Trials on a Nanobody Against an ABM Domain-Containing Protein

The target is an ABM domain-containing protein from Burkholderiales.

Target sequence: MNITRINTFVAKDGMEKSLREFLVSIVPLVEQSQGCASCQLLQNQHKPNEFILIEAWDSVSAHKASLKNIPPEKFSVVAPMLANPPTGSYYAAQI

Starting nanobody, the first template, numbered sequentially along the chain: QVQLQESGGGLVQAGGSLRLSCAASGNISYLFIMGWYRQAPGKEREFVAAITPAGDIFYADSVKGRFTISRDNAKNTVYLQMNSLKPEDTAVYYCASDFDVYWGQGTQVTVSS

Every structure and every outcome described here is a structure prediction model's opinion of the interface; nothing has been measured in a laboratory.

Trial 1 introduces p.Tyr30Gln/p.Asp100Tyr, which is predicted to lower binding to the target sharply. In the template, Tyr30 in CDR1 lies against target residues Leu67 and Lys68, while Asp100 in CDR3 rests on target Thr87. The model cannot place either replacement with confidence. Tyrosine is much bulkier than aspartate and may crowd the space at position 100, but the two mutations arrive together and their shares cannot be separated. The template is unchanged.

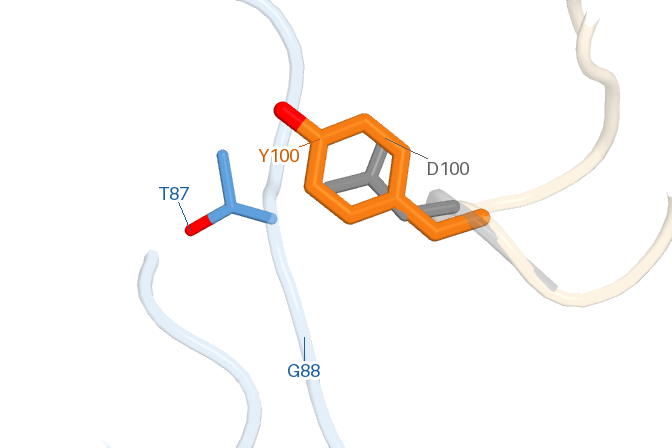
Close-up of p.Asp100Tyr near target Thr87 and Gly88, with the old side chain in gray, the new one in orange and the target's residues in blue. These views use one predicted model apiece and draw its polar contacts as dashes; the text goes by what most predictions agree on, which may be fewer bonds.

Here is the call for p.Leu31Met/p.Phe99Arg in trial 2: predicted binding is down, by a wide margin. Leu31, in CDR1, has no lasting contact with the target. Phe99, in CDR3, does a good deal: its ring packs against target Phe75 and Pro86, and its backbone hydrogen-bonds with target Arg5 and with the backbone of Gly88. Neither new side chain settles into a reliable position. Arginine probably suits site 99 badly, since it brings a positive charge to a largely apolar contact that has the target's own Arg5 close by. The template stays.

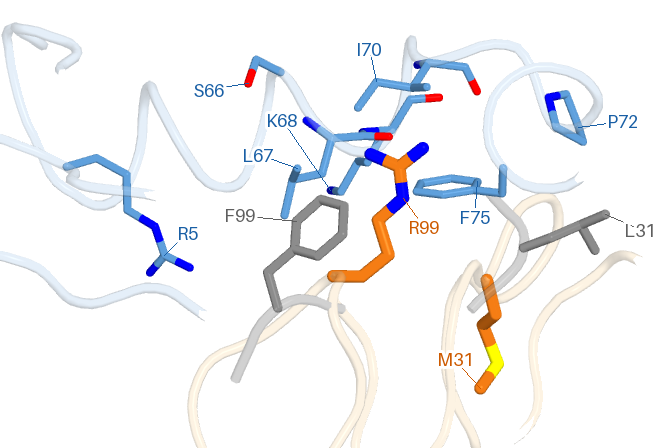
Close-up of p.Phe99Arg and p.Leu31Met laid onto the earlier design's pose, with target Arg5, Leu67, Lys68 and Phe75 among the residues drawn.

In trial 3 the binder is altered by p.Ser29Asn. Its predicted grip on the target is thereby kept about as it was. Position 29 is in CDR1, and neither the serine nor the asparagine makes a stable contact with the target. Exchanging one small polar residue for another away from the contact surface would be expected to matter little. The mutation is not carried forward.

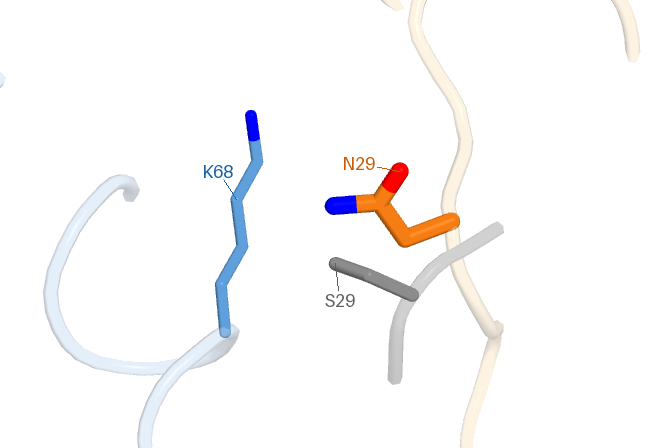
Close-up of p.Ser29Asn, with target Lys68 drawn.

With p.Phe99Tyr in place in trial 4, the target is expected to be engaged worse than by the template. The tyrosine ring still packs against target Phe75 and Pro86, as phenylalanine does, but the backbone hydrogen bonds to Arg5 and Gly88 no longer appear. The two side chains differ only by a hydroxyl group, so the added polarity may sit poorly here and disturb the CDR3 backbone. Phe99 is retained.

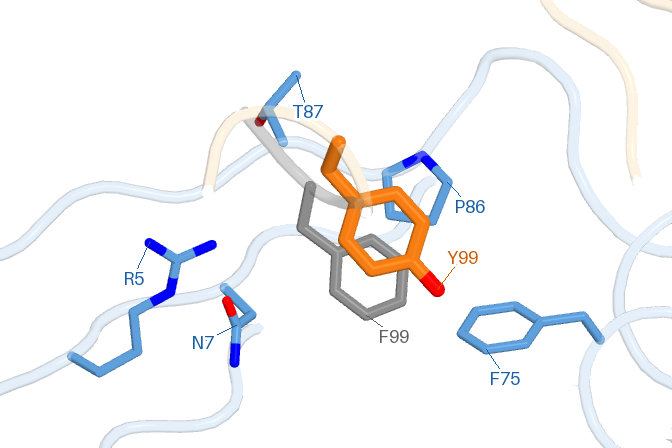
Close-up of p.Phe99Tyr beside target Arg5, Phe75, Pro86 and Thr87.

The p.Phe99Leu/p.Val101Ile variant of trial 5 is built from the template. Toward the target, it is predicted to be much the weaker binder. Val101, also in CDR3, starts out packed on target Lys64 and Leu67, and Phe99 has the contacts already described. Both replacements are apolar, yet the model finds no dependable position for either. Apolar character alone is evidently not enough for this pair, and the contacts do not show why. The template stands.

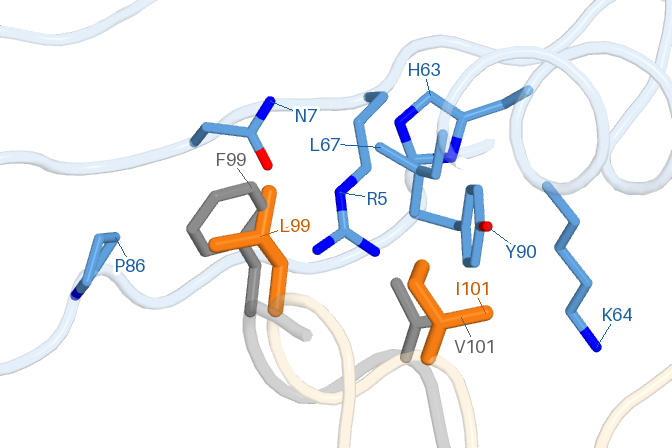
Close-up of p.Phe99Leu and p.Val101Ile, with target Arg5, Lys64, Leu67 and Pro86 among the residues drawn.

The sequence of trial 6, containing p.Asn27Trp/p.Asp56Ala, is predicted to bind the target more loosely. Asn27 in CDR1 only grazes target Lys68, whereas Asp56 in CDR2 packs against target Ala79. The placement of both new residues is uncertain. Alanine is shorter than aspartate and may cover less of the target, though the tryptophan introduced alongside it could equally be at fault. Neither mutation is kept.

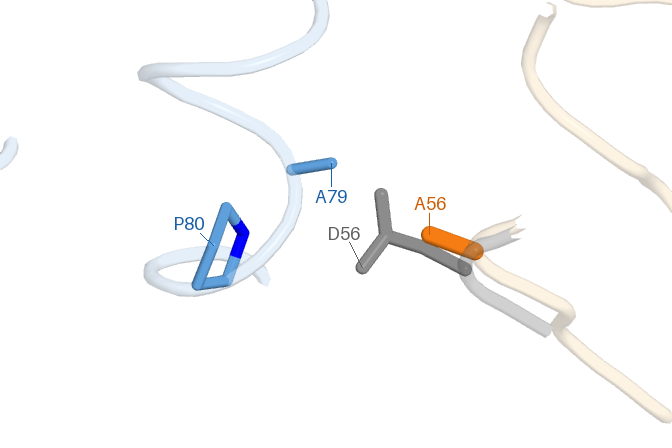
Close-up of p.Asp56Ala beside target Ala79 and Pro80.

Introducing p.Ser29Asp/p.Phe58Arg in trial 7 is predicted to lower binding to the target severely. Ser29 has no firm contact to lose. Phe58, in CDR2, packs across target Leu82, Ala83, Asn84 and Pro85, and the arginine that replaces it has no confident placement. Putting a charged chain where an aromatic ring covers mostly apolar residues is a likely cause, although the pair is not tested apart. The template remains.

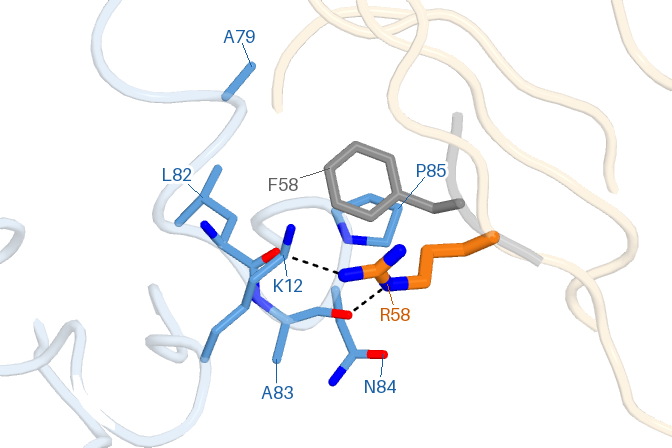
Close-up of p.Phe58Arg among target Leu82, Ala83, Asn84 and Pro85.

Here is the call for p.Ile33Leu/p.Phe58Trp in trial 8: predicted binding is up. In CDR1, Leu33 packs on target Pro85 just as Ile33 does. In CDR2, Trp58 packs on target Ala79, Asn84 and Pro85, and its side chain hydrogen-bonds to the backbone of Leu82. Tryptophan offers both a broad aromatic surface and a polar group, which may be why it suits this loop, but the trial does not isolate it from its partner. Both mutations enter the template.

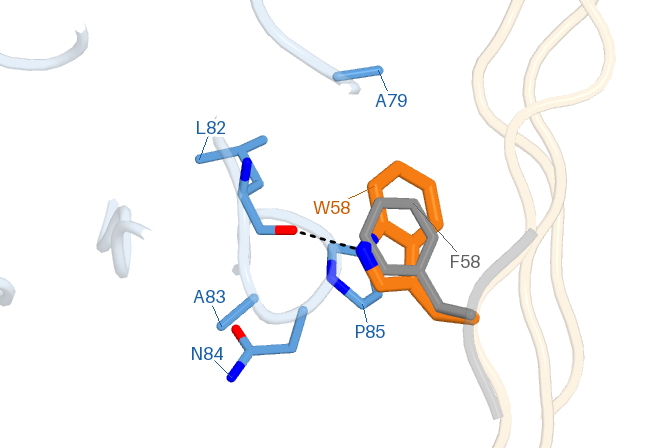
Close-up of p.Phe58Trp with target Ala79, Leu82, Asn84 and Pro85.

In trial 9 the binder is altered by p.Ala50Leu/p.Trp58Ser. Its predicted grip on the target is thereby greatly loosened. Ala50, in CDR2, packs on target Pro85, and Trp58 has the contacts just gained. Neither replacement is positioned with any confidence. Serine is far too small to cover what tryptophan covers, which probably contributes; whether the larger leucine also does harm cannot be told. Ala50 and Trp58 both stay.

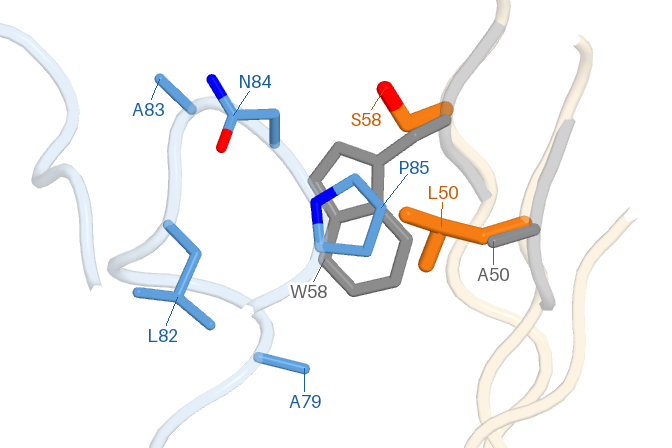
Close-up of p.Trp58Ser and p.Ala50Leu laid onto the earlier design's pose, near target Ala79, Leu82, Asn84 and Pro85.

With p.Ser29Phe/p.Asp100Pro in place in trial 10, the target is expected to be engaged about as well as by the template. Phe29, like Ser29, finds no steady partner. Asp100 packs on target Thr87 and its side chain hydrogen-bonds to the backbone of Gly88; Pro100 keeps only a slight touch on Arg5. Elsewhere, Phe99 now packs on target Leu67, and the backbone of Val101 hydrogen-bonds with Lys64. These gains may offset the loss. The template is not changed.

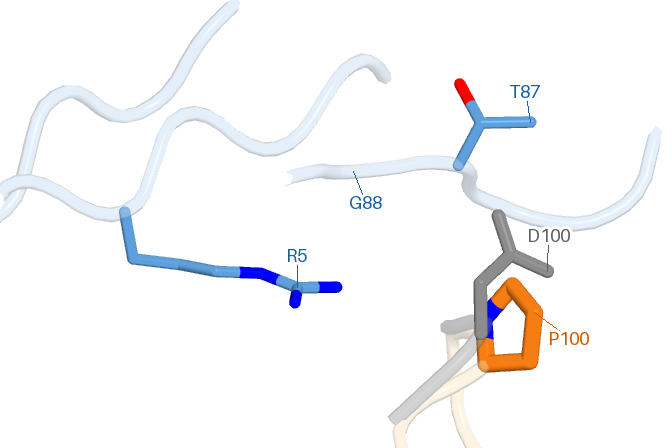
Close-up of p.Asp100Pro beside target Arg5, Thr87 and Gly88.

The p.Val101Asp variant of trial 11 is built from the template. Toward the target, it is predicted to be the weaker binder. Val101 packs on target Lys64 and Leu67, while Asp101 makes only slight contact with Lys64 and Tyr90. A charged side chain is a poor substitute for an apolar one against Leu67, and its proximity to Lys64 does not appear to compensate. Val101 is kept.

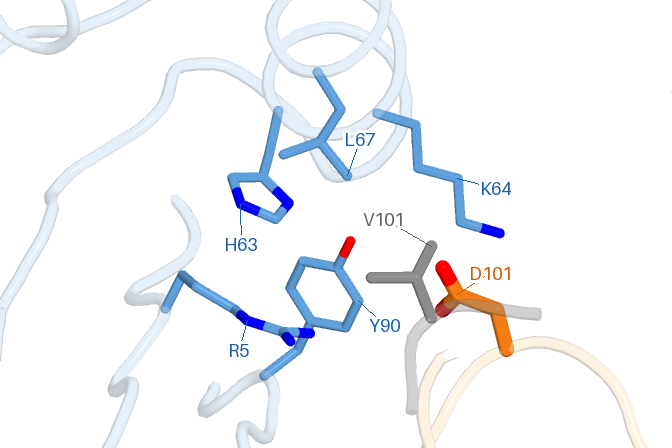
Close-up of p.Val101Asp near target Lys64, Leu67 and Tyr90.

The sequence of trial 12, containing p.Phe32Ile/p.Asp56Tyr, is predicted to bind the target more tightly. In CDR1, Phe32 has no steady contact, whereas Ile32 packs on target Ile70 and Phe75. In CDR2, Asp56 packs on Ala79 alone; Tyr56 packs on Ala79 and Pro80 and hydrogen-bonds with Lys12. Trp58 also comes to rest on Phe75. Tyrosine can pair apolar cover with a polar contact, a plausible advantage here, but the credit remains shared. Both mutations join the template.

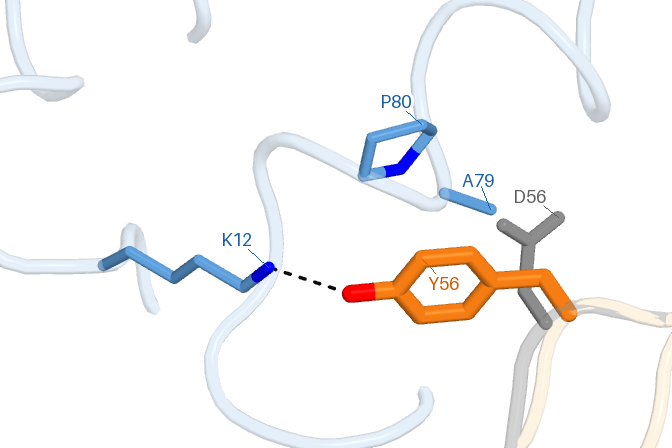
Close-up of p.Asp56Tyr with target Lys12, Ala79 and Pro80.

Introducing p.Tyr56Ile/p.Asp98Met in trial 13 is predicted to lower binding to the target. Ile56 still packs on target Ala79 and Pro80 but gives up the hydrogen bond with Lys12. In CDR3, Asp98 only skims Arg5 and Leu67, and Met98 packs on Leu67. Meanwhile, binder Tyr102 loses its packing on Lys64. Isoleucine cannot form the side-chain hydrogen bond that tyrosine can, which may explain part of the decline. Tyr56 and Asp98 remain.

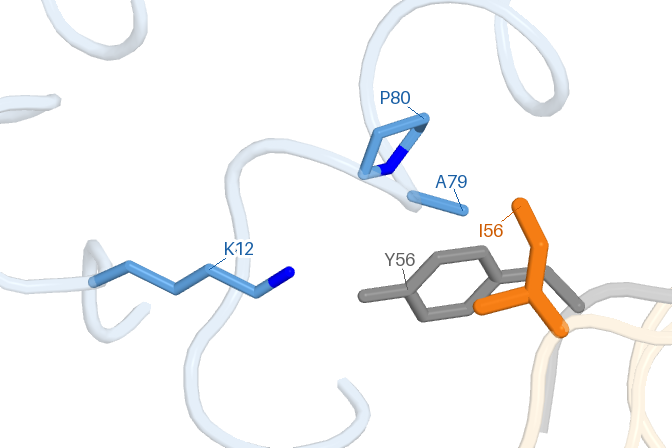
Close-up of p.Tyr56Ile beside target Lys12, Ala79 and Pro80.

Here is the call for p.Tyr30Phe/p.Leu33Ile in trial 14: predicted binding is roughly flat. Tyr30 packs on target Lys68, and Phe30 loses that contact. Leu33 and Ile33 both pack on Phe75 and Pro85. Leucine and isoleucine are similar in size and equally apolar, so their near equivalence here is unsurprising, and the contact between Tyr30 and Lys68 seems to count for little. The template is left as it is.

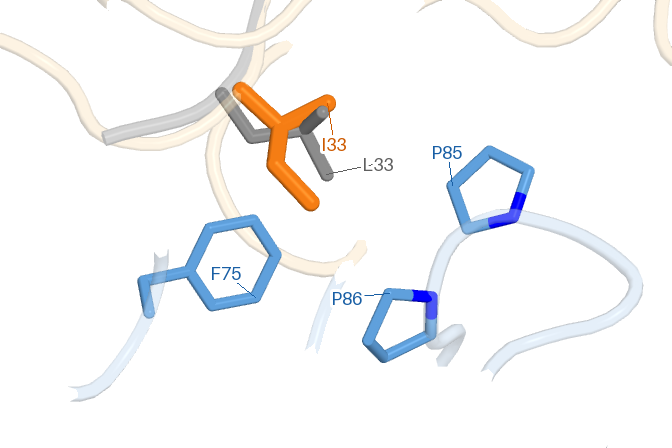
Close-up of p.Leu33Ile near target Phe75, Pro85 and Pro86.

In trial 15 the binder is altered by p.Phe99Val. Its predicted grip on the target is thereby tightened. The backbone hydrogen bond to target Arg5 survives, while the side-chain packing moves from Phe75 and Pro86 to Pro86 and Thr87. Leu33 also gains packing on Pro86. Valine is compact and branches right beside the backbone, which may let this strand-facing part of CDR3 sit well. As the only mutation in the trial, it earns the predicted gain alone, and it enters the template.

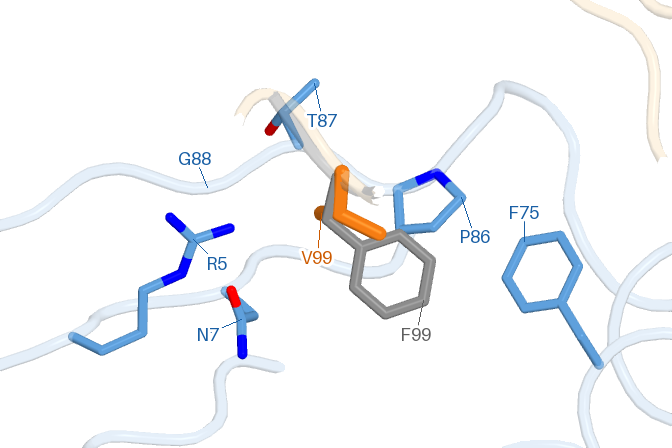
Close-up of p.Phe99Val with target Arg5, Phe75, Pro86 and Thr87 among the residues drawn.

With p.Ala54Ser/p.Val101Asp in place in trial 16, the target is expected to be engaged far worse than by the template. Position 54, in CDR2, merely brushes target Ser76 with either residue. Asp101 forms a salt bridge with Arg5 and packs on Lys64, but the contact with Leu67 is gone, and Leu33 no longer packs on Pro86. The new charge pairing apparently does not repay the lost apolar packing. The template keeps Ala54 and Val101.

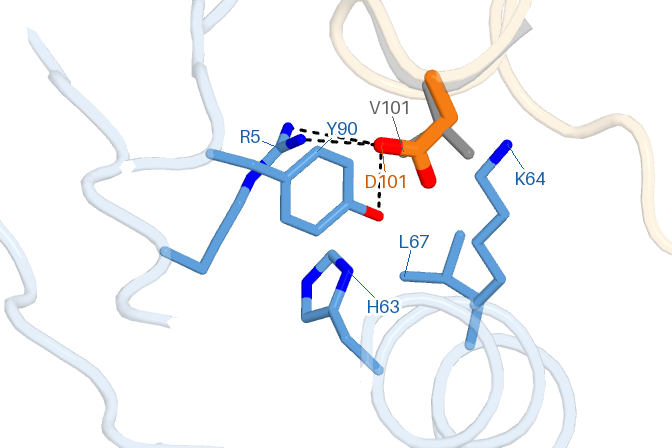
Close-up of p.Val101Asp near target Arg5, Lys64 and Leu67.

The best design overall is therefore the template left by trial 15, carrying p.Phe32Ile/p.Ile33Leu/p.Asp56Tyr/p.Phe58Trp/p.Phe99Val. It is predicted to bind far better than the starting nanobody, with a confidently modelled interface.

Final nanobody: QVQLQESGGGLVQAGGSLRLSCAASGNISYLILMGWYRQAPGKEREFVAAITPAGYIWYADSVKGRFTISRDNAKNTVYLQMNSLKPEDTAVYYCASDVDVYWGQGTQVTVSS

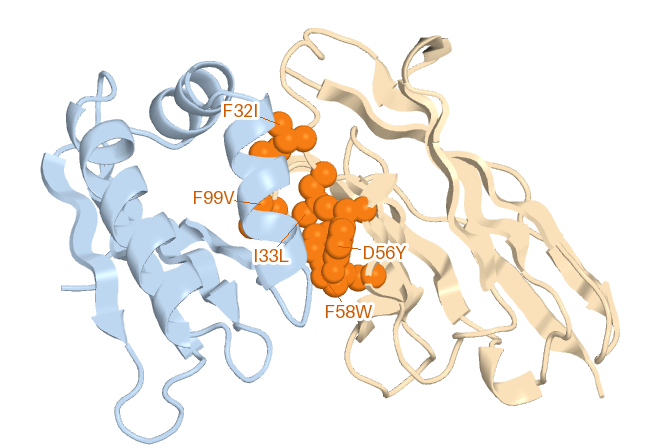
The whole final complex, with the target in pale blue, the binder in pale orange and the side chains that differ from the start as orange spheres.

For this target, the predictions favor a mostly apolar binding surface with a few well-placed polar contacts. At CDR2 position 58 they favor a large aromatic side chain, best as tryptophan, over the target's Leu82 to Pro85 loop; arginine and serine both accompany large predicted losses, though always with a second mutation. At position 56 they favor tyrosine, which covers Ala79 and Pro80 and reaches Lys12; alanine and isoleucine fare worse, again in pairs. Ala50, small and packed on Pro85, is best left alone until a larger residue is tested by itself.

In CDR3, the predictions favor valine at position 99, where it keeps the backbone bond to Arg5. Tyrosine is worse there on its own, and arginine and leucine belong to pairs that fail badly. Valine is also favored at position 101, against Lys64 and Leu67: aspartate is worse alone and far worse beside p.Ala54Ser, even with a salt bridge to Arg5. Position 100 is less clear, since proline is tolerated in one pair and tyrosine is not in another.

In CDR1, position 33 accepts leucine or isoleucine against Phe75 and the nearby prolines. Isoleucine at 32 comes with a gain that it shares with Tyr56. Position 29 makes no steady contact as serine, asparagine or phenylalanine, so it offers little to work with. Above all, the predictions advise against placing charge where the binder covers apolar target residues, and against assuming that one apolar side chain can stand in for another.